Engineer: A tryptophan sits on a strand at one end of this site, beside a helix carrying two neighboring tyrosines. The target is a bacterial HNH endonuclease: MKPFDCDICKQKIQIQDAIVRWHFEKEKKIIDNLQIVHNKLPCNAKGEGEYFNRQLPLNFIYKNMPEFIYYLNRFNLSKKMIKDFVHRIEKDRSYIRRYNVNKKIVKKMIILMEGLE

The starting design is a 66-residue minibinder: MDFFDPLDPEFKEELGETYERLKRKIERRLERAKRRGDTEEAREFEELLKEVRKRYKEFQKFIRKQ

Predicted complex (target, then binder):
Amino acid sequence: MKPFDCDICKQKIQIQDAIVRWHFEKEKKIIDNLQIVHNKLPCNAKGEGEYFNRQLPLNFIYKNMPEFIYYLNRFNLSKKMIKDFVHRIEKDRSYIRRYNVNKKIVKKMIILMEGLE
Amino acid sequence: MDFFDPLDPEFKEELGETYERLKRKIERRLERAKRRGDTEEAREFEELLKEVRKRYKEFQKFIRKQ
């Protein structure tokens, strides 16, 4: 149960094979449709008009979680969608050891960015 | 090909600005803690700032390789 299910093909993805992608609406500066998919065709096809026009490797996101959460919030992805995404990728805890994540620091950075302090 | 498309310099700027804004938020909190004489809070923000600076340098290295 450690691999993720690709949002396109519904098959398991290993973390090193996954990308997170989204639509960035350039005029309104709004993010929508956050997905986790295989970093290979056909799963990573960008869609009509290259709709999925932003992406990052999932392993980069694990290493840069507070910064990515802040980025999503800056561009108006809803708090619920951010929370659901974070819950999804943190369900498998193996990234903590794999990327030497300091959860205390990460939590403090997230709270600071949400303005709860 | 890496996750940064060479035809999208705007994305690189969006990410870089995100890192800069985070650093500035922590810097402001550290300065406020120092003005209030809250040495424990200041120490906590100094440690956090050190980590954010390290992450920003690693991000810059990553961007240069794209």
């Amino acid at each position: 149960m450690k691999p993720f299910d690709c949002d396109i093909c519904k098959q398991k993805i290993q973390i090193q094979d996954a990308i997170v992608r989204w639509h960035f609406e350039k005029e309104k500066k709004i993010i929508d449709n956050l997905q986790i998919v295989h970093n290979k065709l056909p799963c990573n096809a960008k869609g009509e008009g290259e709709y999925f026009n932003r992406q990052l490797p999932l392993n980069f996101i694990y290493k840069n979680m507070p910064e990515f959460i802040y980025y999503l919030n800056r561009f108006n992805l809803s708090k619920k969608m951010i929370k659901d995404f974070v819950h999804r990728i943190e369900k498998d805890r193996s990234y903590i050891r794999r990327y030497n994540v300091n959860k205390k620091i990460v939590k403090k950075m997230i709270i600071l960015m949400e303005g709860l302090e | 090909m890496d996750f940064f498309d060479p035809l999208d310099p705007e994305f690189k700027e969006e990410l870089g600005e995100t890192y800069e804004r985070l650093k500035r938020k922590i810097e402001r909190r550290l300065e406020r803690a120092k003005r209030r004489g809250d040495t424990e809070e200041a120490r906590e923000f100094e440690e956090l700032l050190k980590e954010v600076r390290k992450r920003y340098k690693e991000f810059q290295k990553f961007i240069r390789k794209q």

How do they meet?

Analyst: The binder's first helix runs from the target's Trp22 and Arg54, across Tyr70, Tyr71 and Arg74, to Leu112. Its second helix meets the target's Phe60, Lys63, Glu67, Ile105 and Met109. All structures and outcomes here are computed predictions, untested by experiment.

Engineer: Is the first trial, Leu15Phe/Arg55Glu in the binder, expected to keep, gain or lose binding?

Analyst: It is predicted to lose binding. On the first helix, Phe15 adds the target's Phe60, Glu67 and Phe68 to leucine's contacts. On the second, Glu55 gives up a hydrogen bond to the target's Lys63 backbone and puts a negative charge beside Glu67, formerly its salt-bridge partner. Repulsion is plausible, but either edit could be responsible.

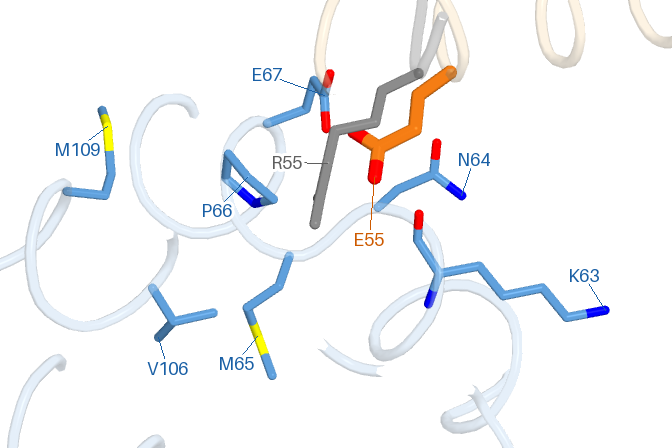
Arg55Glu, with the old side chain gray, the new one orange, and target residues including Lys63, Asn64 and Glu67 blue. Throughout, dashed lines are the polar contacts of just the one model drawn; the text goes by what most predictions agree on, which may be fewer bonds.

Engineer: Is Phe11Tyr/Phe62Leu likely to harm binding?

Analyst: Yes, harm is predicted. The binder's Phe11 nestles among the target's Trp22, Arg54, Leu56 and Tyr71. Tyrosine hydrogen-bonds to the target's Gln55 backbone but leaves Leu56 and Tyr71, perhaps a poor trade. Leu62 still touches the target's Phe60, though it may share the blame.

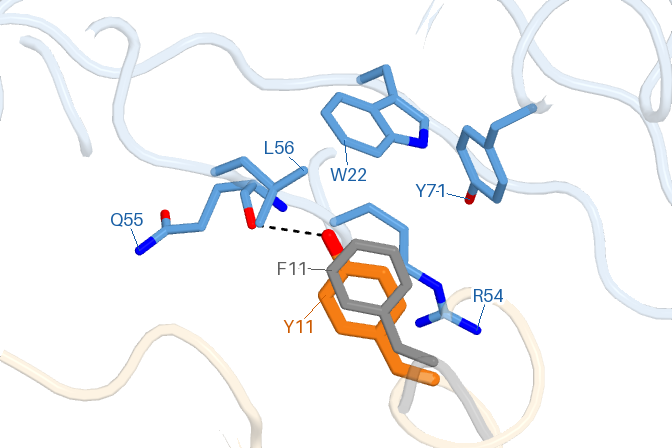
Phe11Tyr with target Trp22, Arg54, Gln55, Leu56 and Tyr71.

Engineer: Rate Arg21Met/Arg55Ser: helps, hurts, or neutral?

Analyst: It helps in the prediction and becomes the baseline, the design that further edits build on. Met21, on the first helix, loses contact with the target's Tyr70 but lies against Arg74 without arginine's like charge, which may relieve repulsion. Ser55 keeps the bond to the target's Lys63 backbone and touches Asn64, while giving up the Glu67 salt bridge. Neither edit can be credited alone.

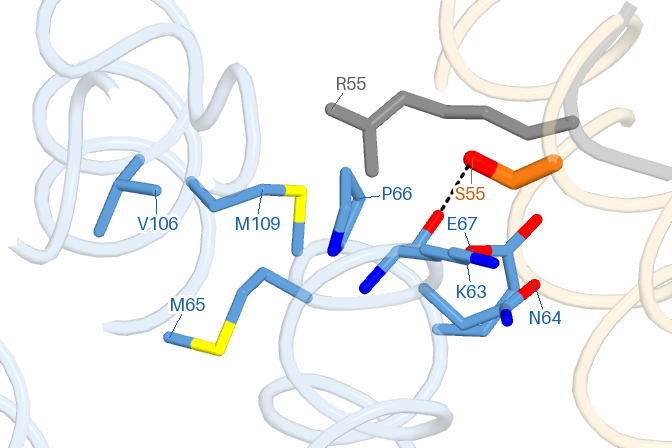
Arg55Ser with target Lys63, Asn64 and Glu67.

Engineer: Should Leu15Ile keep, gain or lose binding?

Analyst: A loss is expected. Both side chains touch the target's Tyr71, so the contacts don't explain it. Isoleucine branches nearer the backbone and may suit the helix less well.

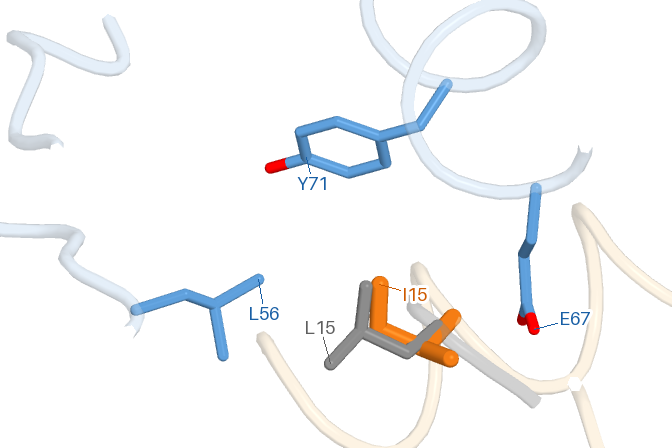
Leu15Ile with target Leu56, Glu67 and Tyr71.

Engineer: Is Leu22Phe likely to be harmful?

Analyst: Yes, according to the prediction. Leu22, on the binder's first helix, fits among the target's Pro66, Glu67, Tyr70 and Met109. Phenylalanine reaches the same residues, while the binder's Arg29 loses contact with the target's Leu112. The ring may be too bulky here.

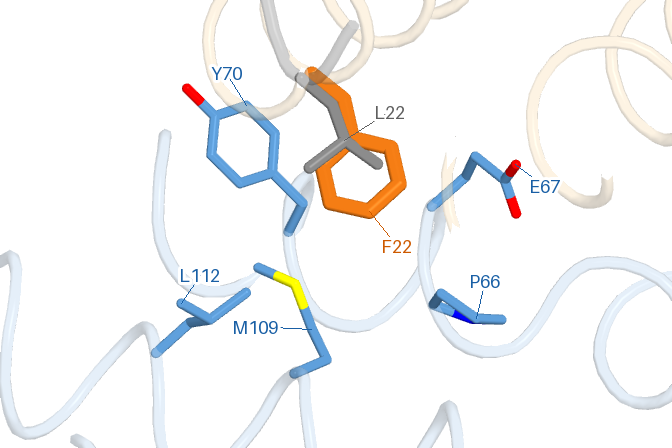
Leu22Phe with target Pro66, Glu67, Tyr70 and Met109.

Engineer: How does Lys25Asn rate: helps, hurts, or neutral?

Analyst: Neutral as modelled, so the baseline stays. The binder's Lys25 stretches along the target's Tyr70, Leu112 and Leu116, whereas the shorter asparagine only grazes the leucines. Gains elsewhere, including a hydrogen bond from the binder's Tyr19 to the target's Asn64, may compensate.

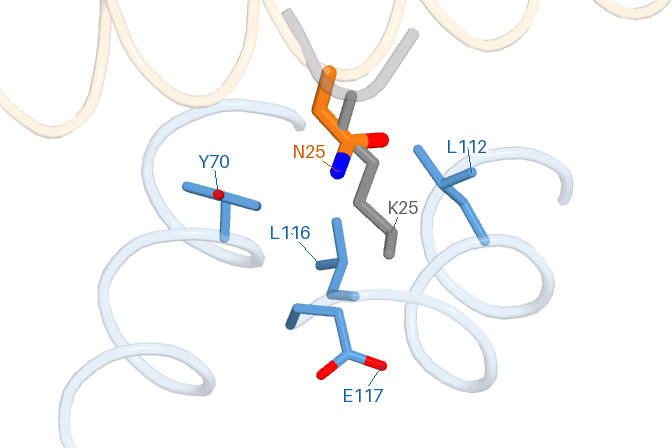
Lys25Asn with target Tyr70, Leu112 and Leu116.

Engineer: Would you expect Asp8Lys/Phe45Leu to keep, gain or lose binding?

Analyst: It is predicted to keep it, and is not adopted. In the binder's opening loop, Lys8 swaps a salt bridge with the target's Arg54 for a like charge near Arg54 and Lys26. On the second helix, Phe45 only brushes the target's Lys108 and Leu112, and leucine makes no lasting contact. Both positions seem tolerant.

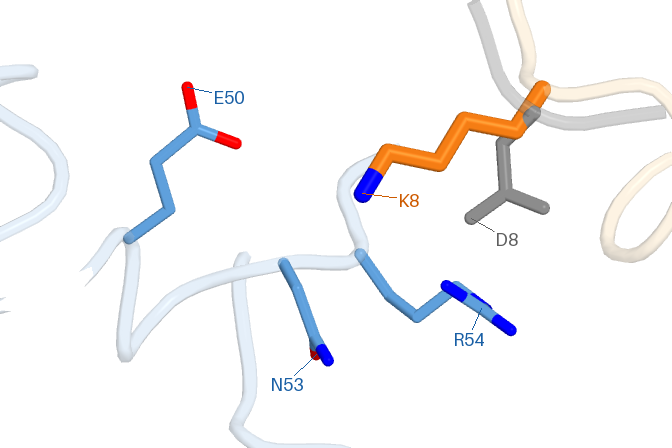
Asp8Lys with target Glu50, Asn53 and Arg54.

Engineer: Is Asp8Ser/Ser55Ala likely to harm binding?

Analyst: No, it is predicted to be neutral, leaving the baseline unchanged. Ser8 loses the salt bridge to the target's Arg54. Ala55 still touches the target's Asn64 but has no hydroxyl for the Lys63 backbone. Neither lost interaction appears essential.

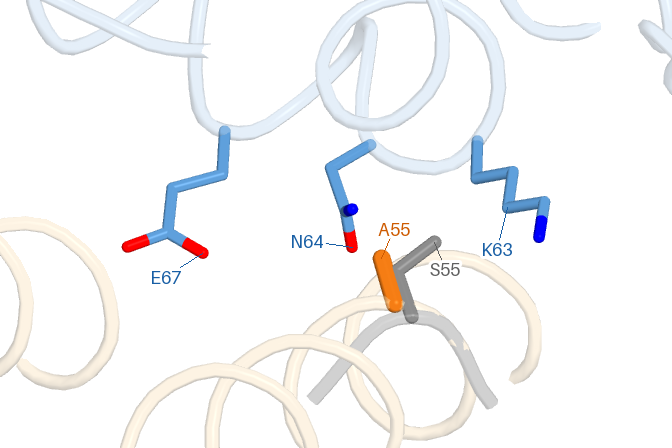
Ser55Ala with target Lys63, Asn64 and Glu67.

Engineer: Does Leu22Arg help, hurt, or make no difference?

Analyst: It hurts predicted binding. Arginine keeps leucine's partners and adds a salt bridge to the target's Glu67, but the binder's Arg29 and Glu44 lose touch with the target's Leu112 and Lys108. Placing a charge among largely nonpolar neighbors may cost more than the bridge returns.

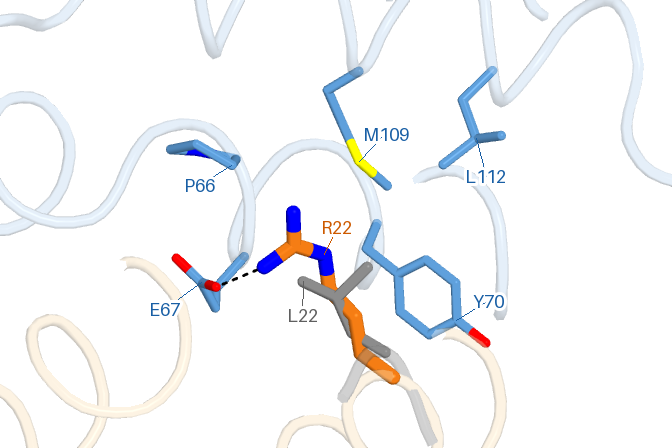
Leu22Arg with target Pro66, Glu67, Tyr70 and Met109.

Engineer: Is Thr18Lys expected to keep, gain or lose binding?

Analyst: It is expected to lose a great deal. Thr18, on the binder's first helix, tucks against the target's Tyr70 and Tyr71 and hydrogen-bonds to Arg74. With lysine, the binder cannot be placed reliably, so its new contacts are unknown. A long, charged side chain probably does not fit where the compact threonine does.

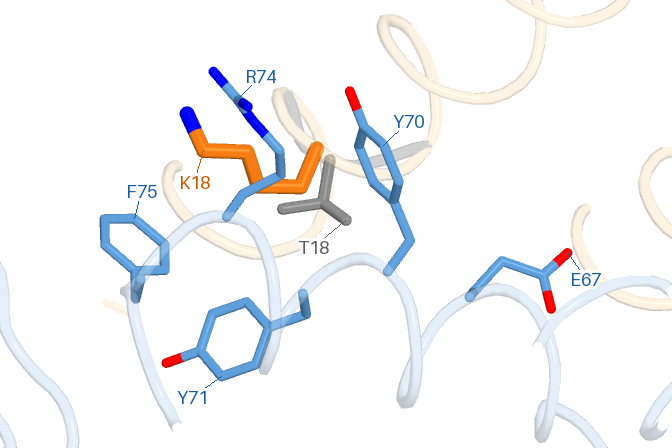
Thr18Lys with target Tyr70, Tyr71 and Arg74.

Engineer: Is Tyr19Lys/Ile26Trp likely to do harm?

Analyst: Yes, predicted binding weakens. Both first-helix positions barely reach the target in the baseline. Lys19 now forms a salt bridge with the target's Glu67, and Trp26 meets its Met109. However, the binder's Glu14 loses the target's Phe24 and Tyr71, and the binder's Glu10 loses its bridge to the target's Lys26. The local gains may unsettle the rest of the helix.

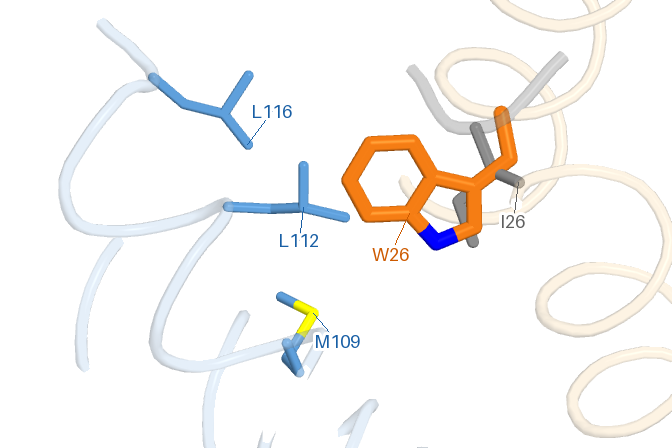
Ile26Trp with target Met109, Leu112 and Leu116.

Engineer: Rate Val52Tyr/Phe62Leu: helps, hurts, or neutral?

Analyst: It hurts badly in the prediction. On the second helix, Tyr52 trades valine's contact with the target's Pro66 for Glu67 and Met109. Leu62 keeps the target's Phe60 but no longer reaches Leu56 or Pro57. Crowding at one position and thinner packing at the other could both contribute.

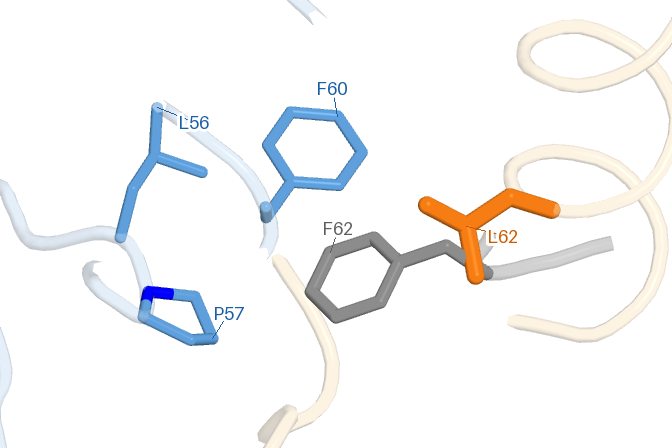
Phe62Leu with target Leu56, Pro57 and Phe60.

Engineer: Should Ser55Asn keep, gain or lose binding?

Analyst: A gain is predicted, and Asn55 joins Met21 in the baseline. Asparagine keeps the hydrogen bond to the target's Lys63 backbone and adds one to Glu67, suggesting that its amide spans a gap serine cannot. The binder's Tyr19 also engages the target's Asn64 and Glu67, although the binder's Phe59 and Phe62 lose the target's Phe60 and Pro57, respectively.

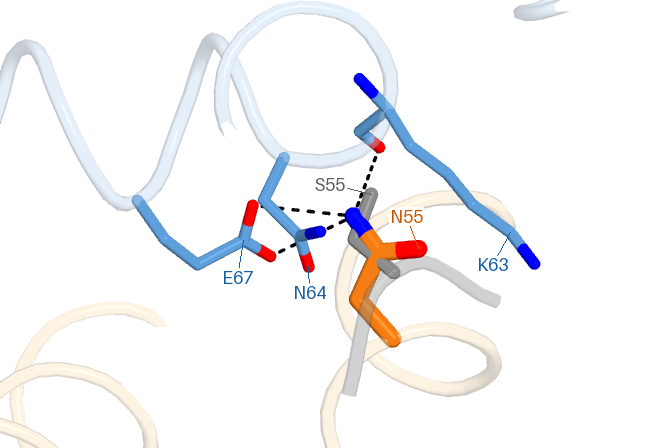
Ser55Asn with target Lys63, Asn64 and Glu67.

Engineer: Is Phe11Ala/Lys54Gln likely to harm binding?

Analyst: Yes, the predicted harm is large. Ala11 retains the target's Arg54 but loses Trp22, Leu56 and Tyr71. The binder's position 54, on the second helix, has no stable target contact before or after. The missing ring is the likelier cause, though this trial does not isolate it.

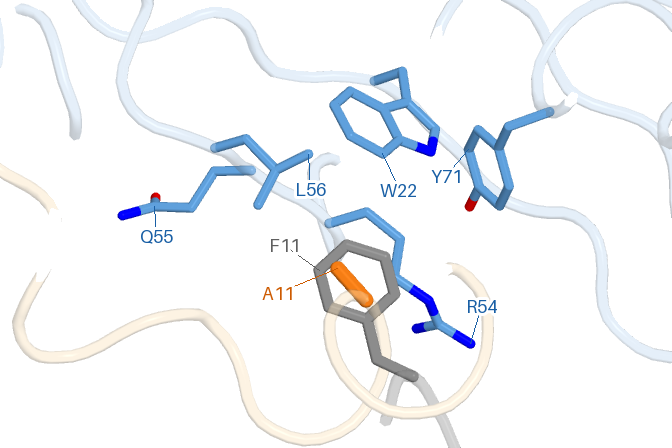
Phe11Ala with target Trp22, Arg54, Leu56 and Tyr71.

Engineer: Rate Leu22Phe on this baseline: helps, hurts, or neutral?

Analyst: It again hurts modelled binding. The target partners remain Pro66, Glu67, Tyr70 and Met109, so the contacts offer no explanation. Leucine's shape may simply fit better.

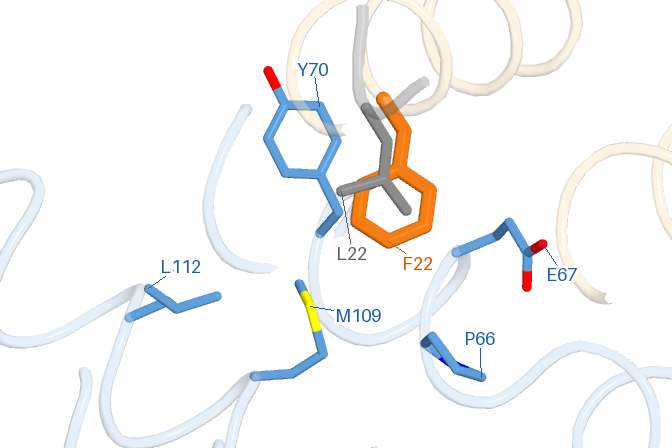
Leu22Phe with target Pro66, Glu67, Tyr70 and Met109.

Engineer: Would Phe4Ile be expected to keep, gain or lose binding?

Analyst: It is expected to keep it, and the baseline stands. In the opening loop, isoleucine holds on to the target's Pro57 but loses Leu56. Contacts also shift around the target's Lys108 and Leu112, with little apparent net effect.

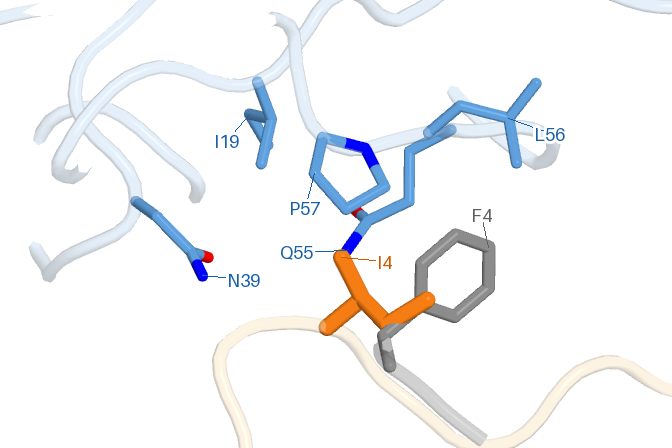
Phe4Ile with target Gln55, Leu56 and Pro57.

Engineer: Is Asp5Pro/Phe11Ala likely to be harmful?

Analyst: Yes, weaker binding is predicted. In the loop, Pro5 reaches the target's Pro57, where aspartate has no steady partner. Ala11 touches the target's Trp22 and Leu56 but loses Arg54 and Tyr71. The drop is smaller than with Phe11Ala/Lys54Gln, but both trials point toward the lost ring.

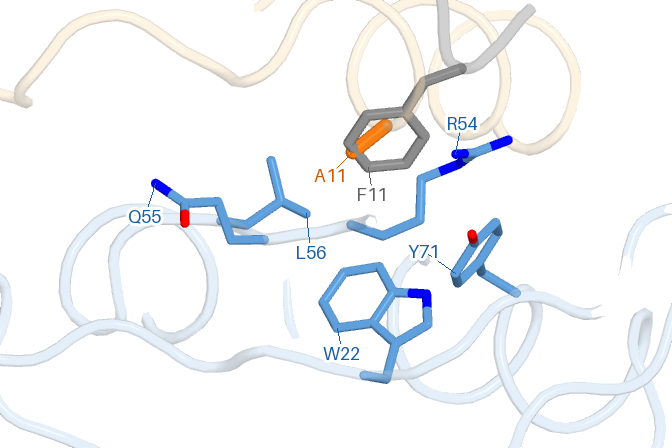
Phe11Ala with target Trp22, Arg54, Leu56 and Tyr71.

Engineer: How does Phe3Asn/Leu22Phe rate: helps, hurts, or neutral?

Analyst: It is predicted to hurt. In the loop, Asn3 gives up contact with the target's Phe60 and only skims Asn39. Phe22 keeps leucine's partners, while the binder's Arg29 loses the target's Leu112. Leu22Phe is unfavorable alone, so the part played by Phe3Asn is unclear.

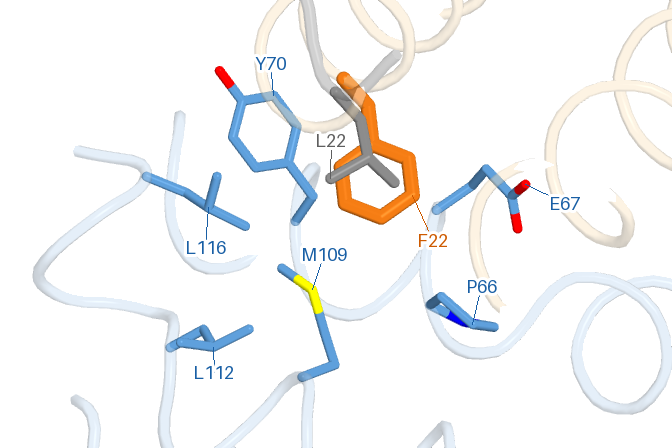
Leu22Phe with target Pro66, Tyr70, Met109 and Leu112.

Engineer: Which design is best overall?

Analyst: The one carrying Arg21Met/Arg55Asn relative to the start. It is predicted to bind better than the starting design, with a confidently modelled interface: MDFFDPLDPEFKEELGETYEMLKRKIERRLERAKRRGDTEEAREFEELLKEVRKNYKEFQKFIRKQ

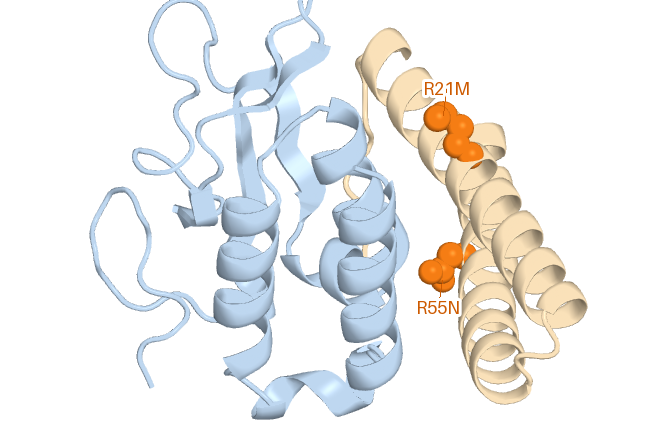
The final complex, with the target pale blue, the binder pale orange, and the Arg21Met/Arg55Asn side chains as orange spheres.

Engineer: What does this target want from a binder?

Analyst: The predictions favor a closely fitted first helix. That means compact Thr18 against the target's Tyr70, Tyr71 and Arg74, Leu15 against its Tyr71, and Leu22 among its Pro66, Tyr70 and Met109. Paired edits also support Phe11 beside the target's Trp22 and an uncharged Met21 beside its Arg74. On the second helix, they favor asparagine at 55, a neutral hydrogen-bond donor reaching both the target's Lys63 backbone and Glu67.

Binder positions 4, 8, 25 and 45 appear to tolerate the changes tried. The predictions argue against lysine at 18, isoleucine at 15, and phenylalanine or arginine at 22. Less certainly, because those edits come in pairs, they disfavor replacing Phe11 or Phe62, tyrosine at 52 and glutamate at 55. They generally favor preserving the snug nonpolar fit over adding a salt bridge or hydrogen bond at its expense.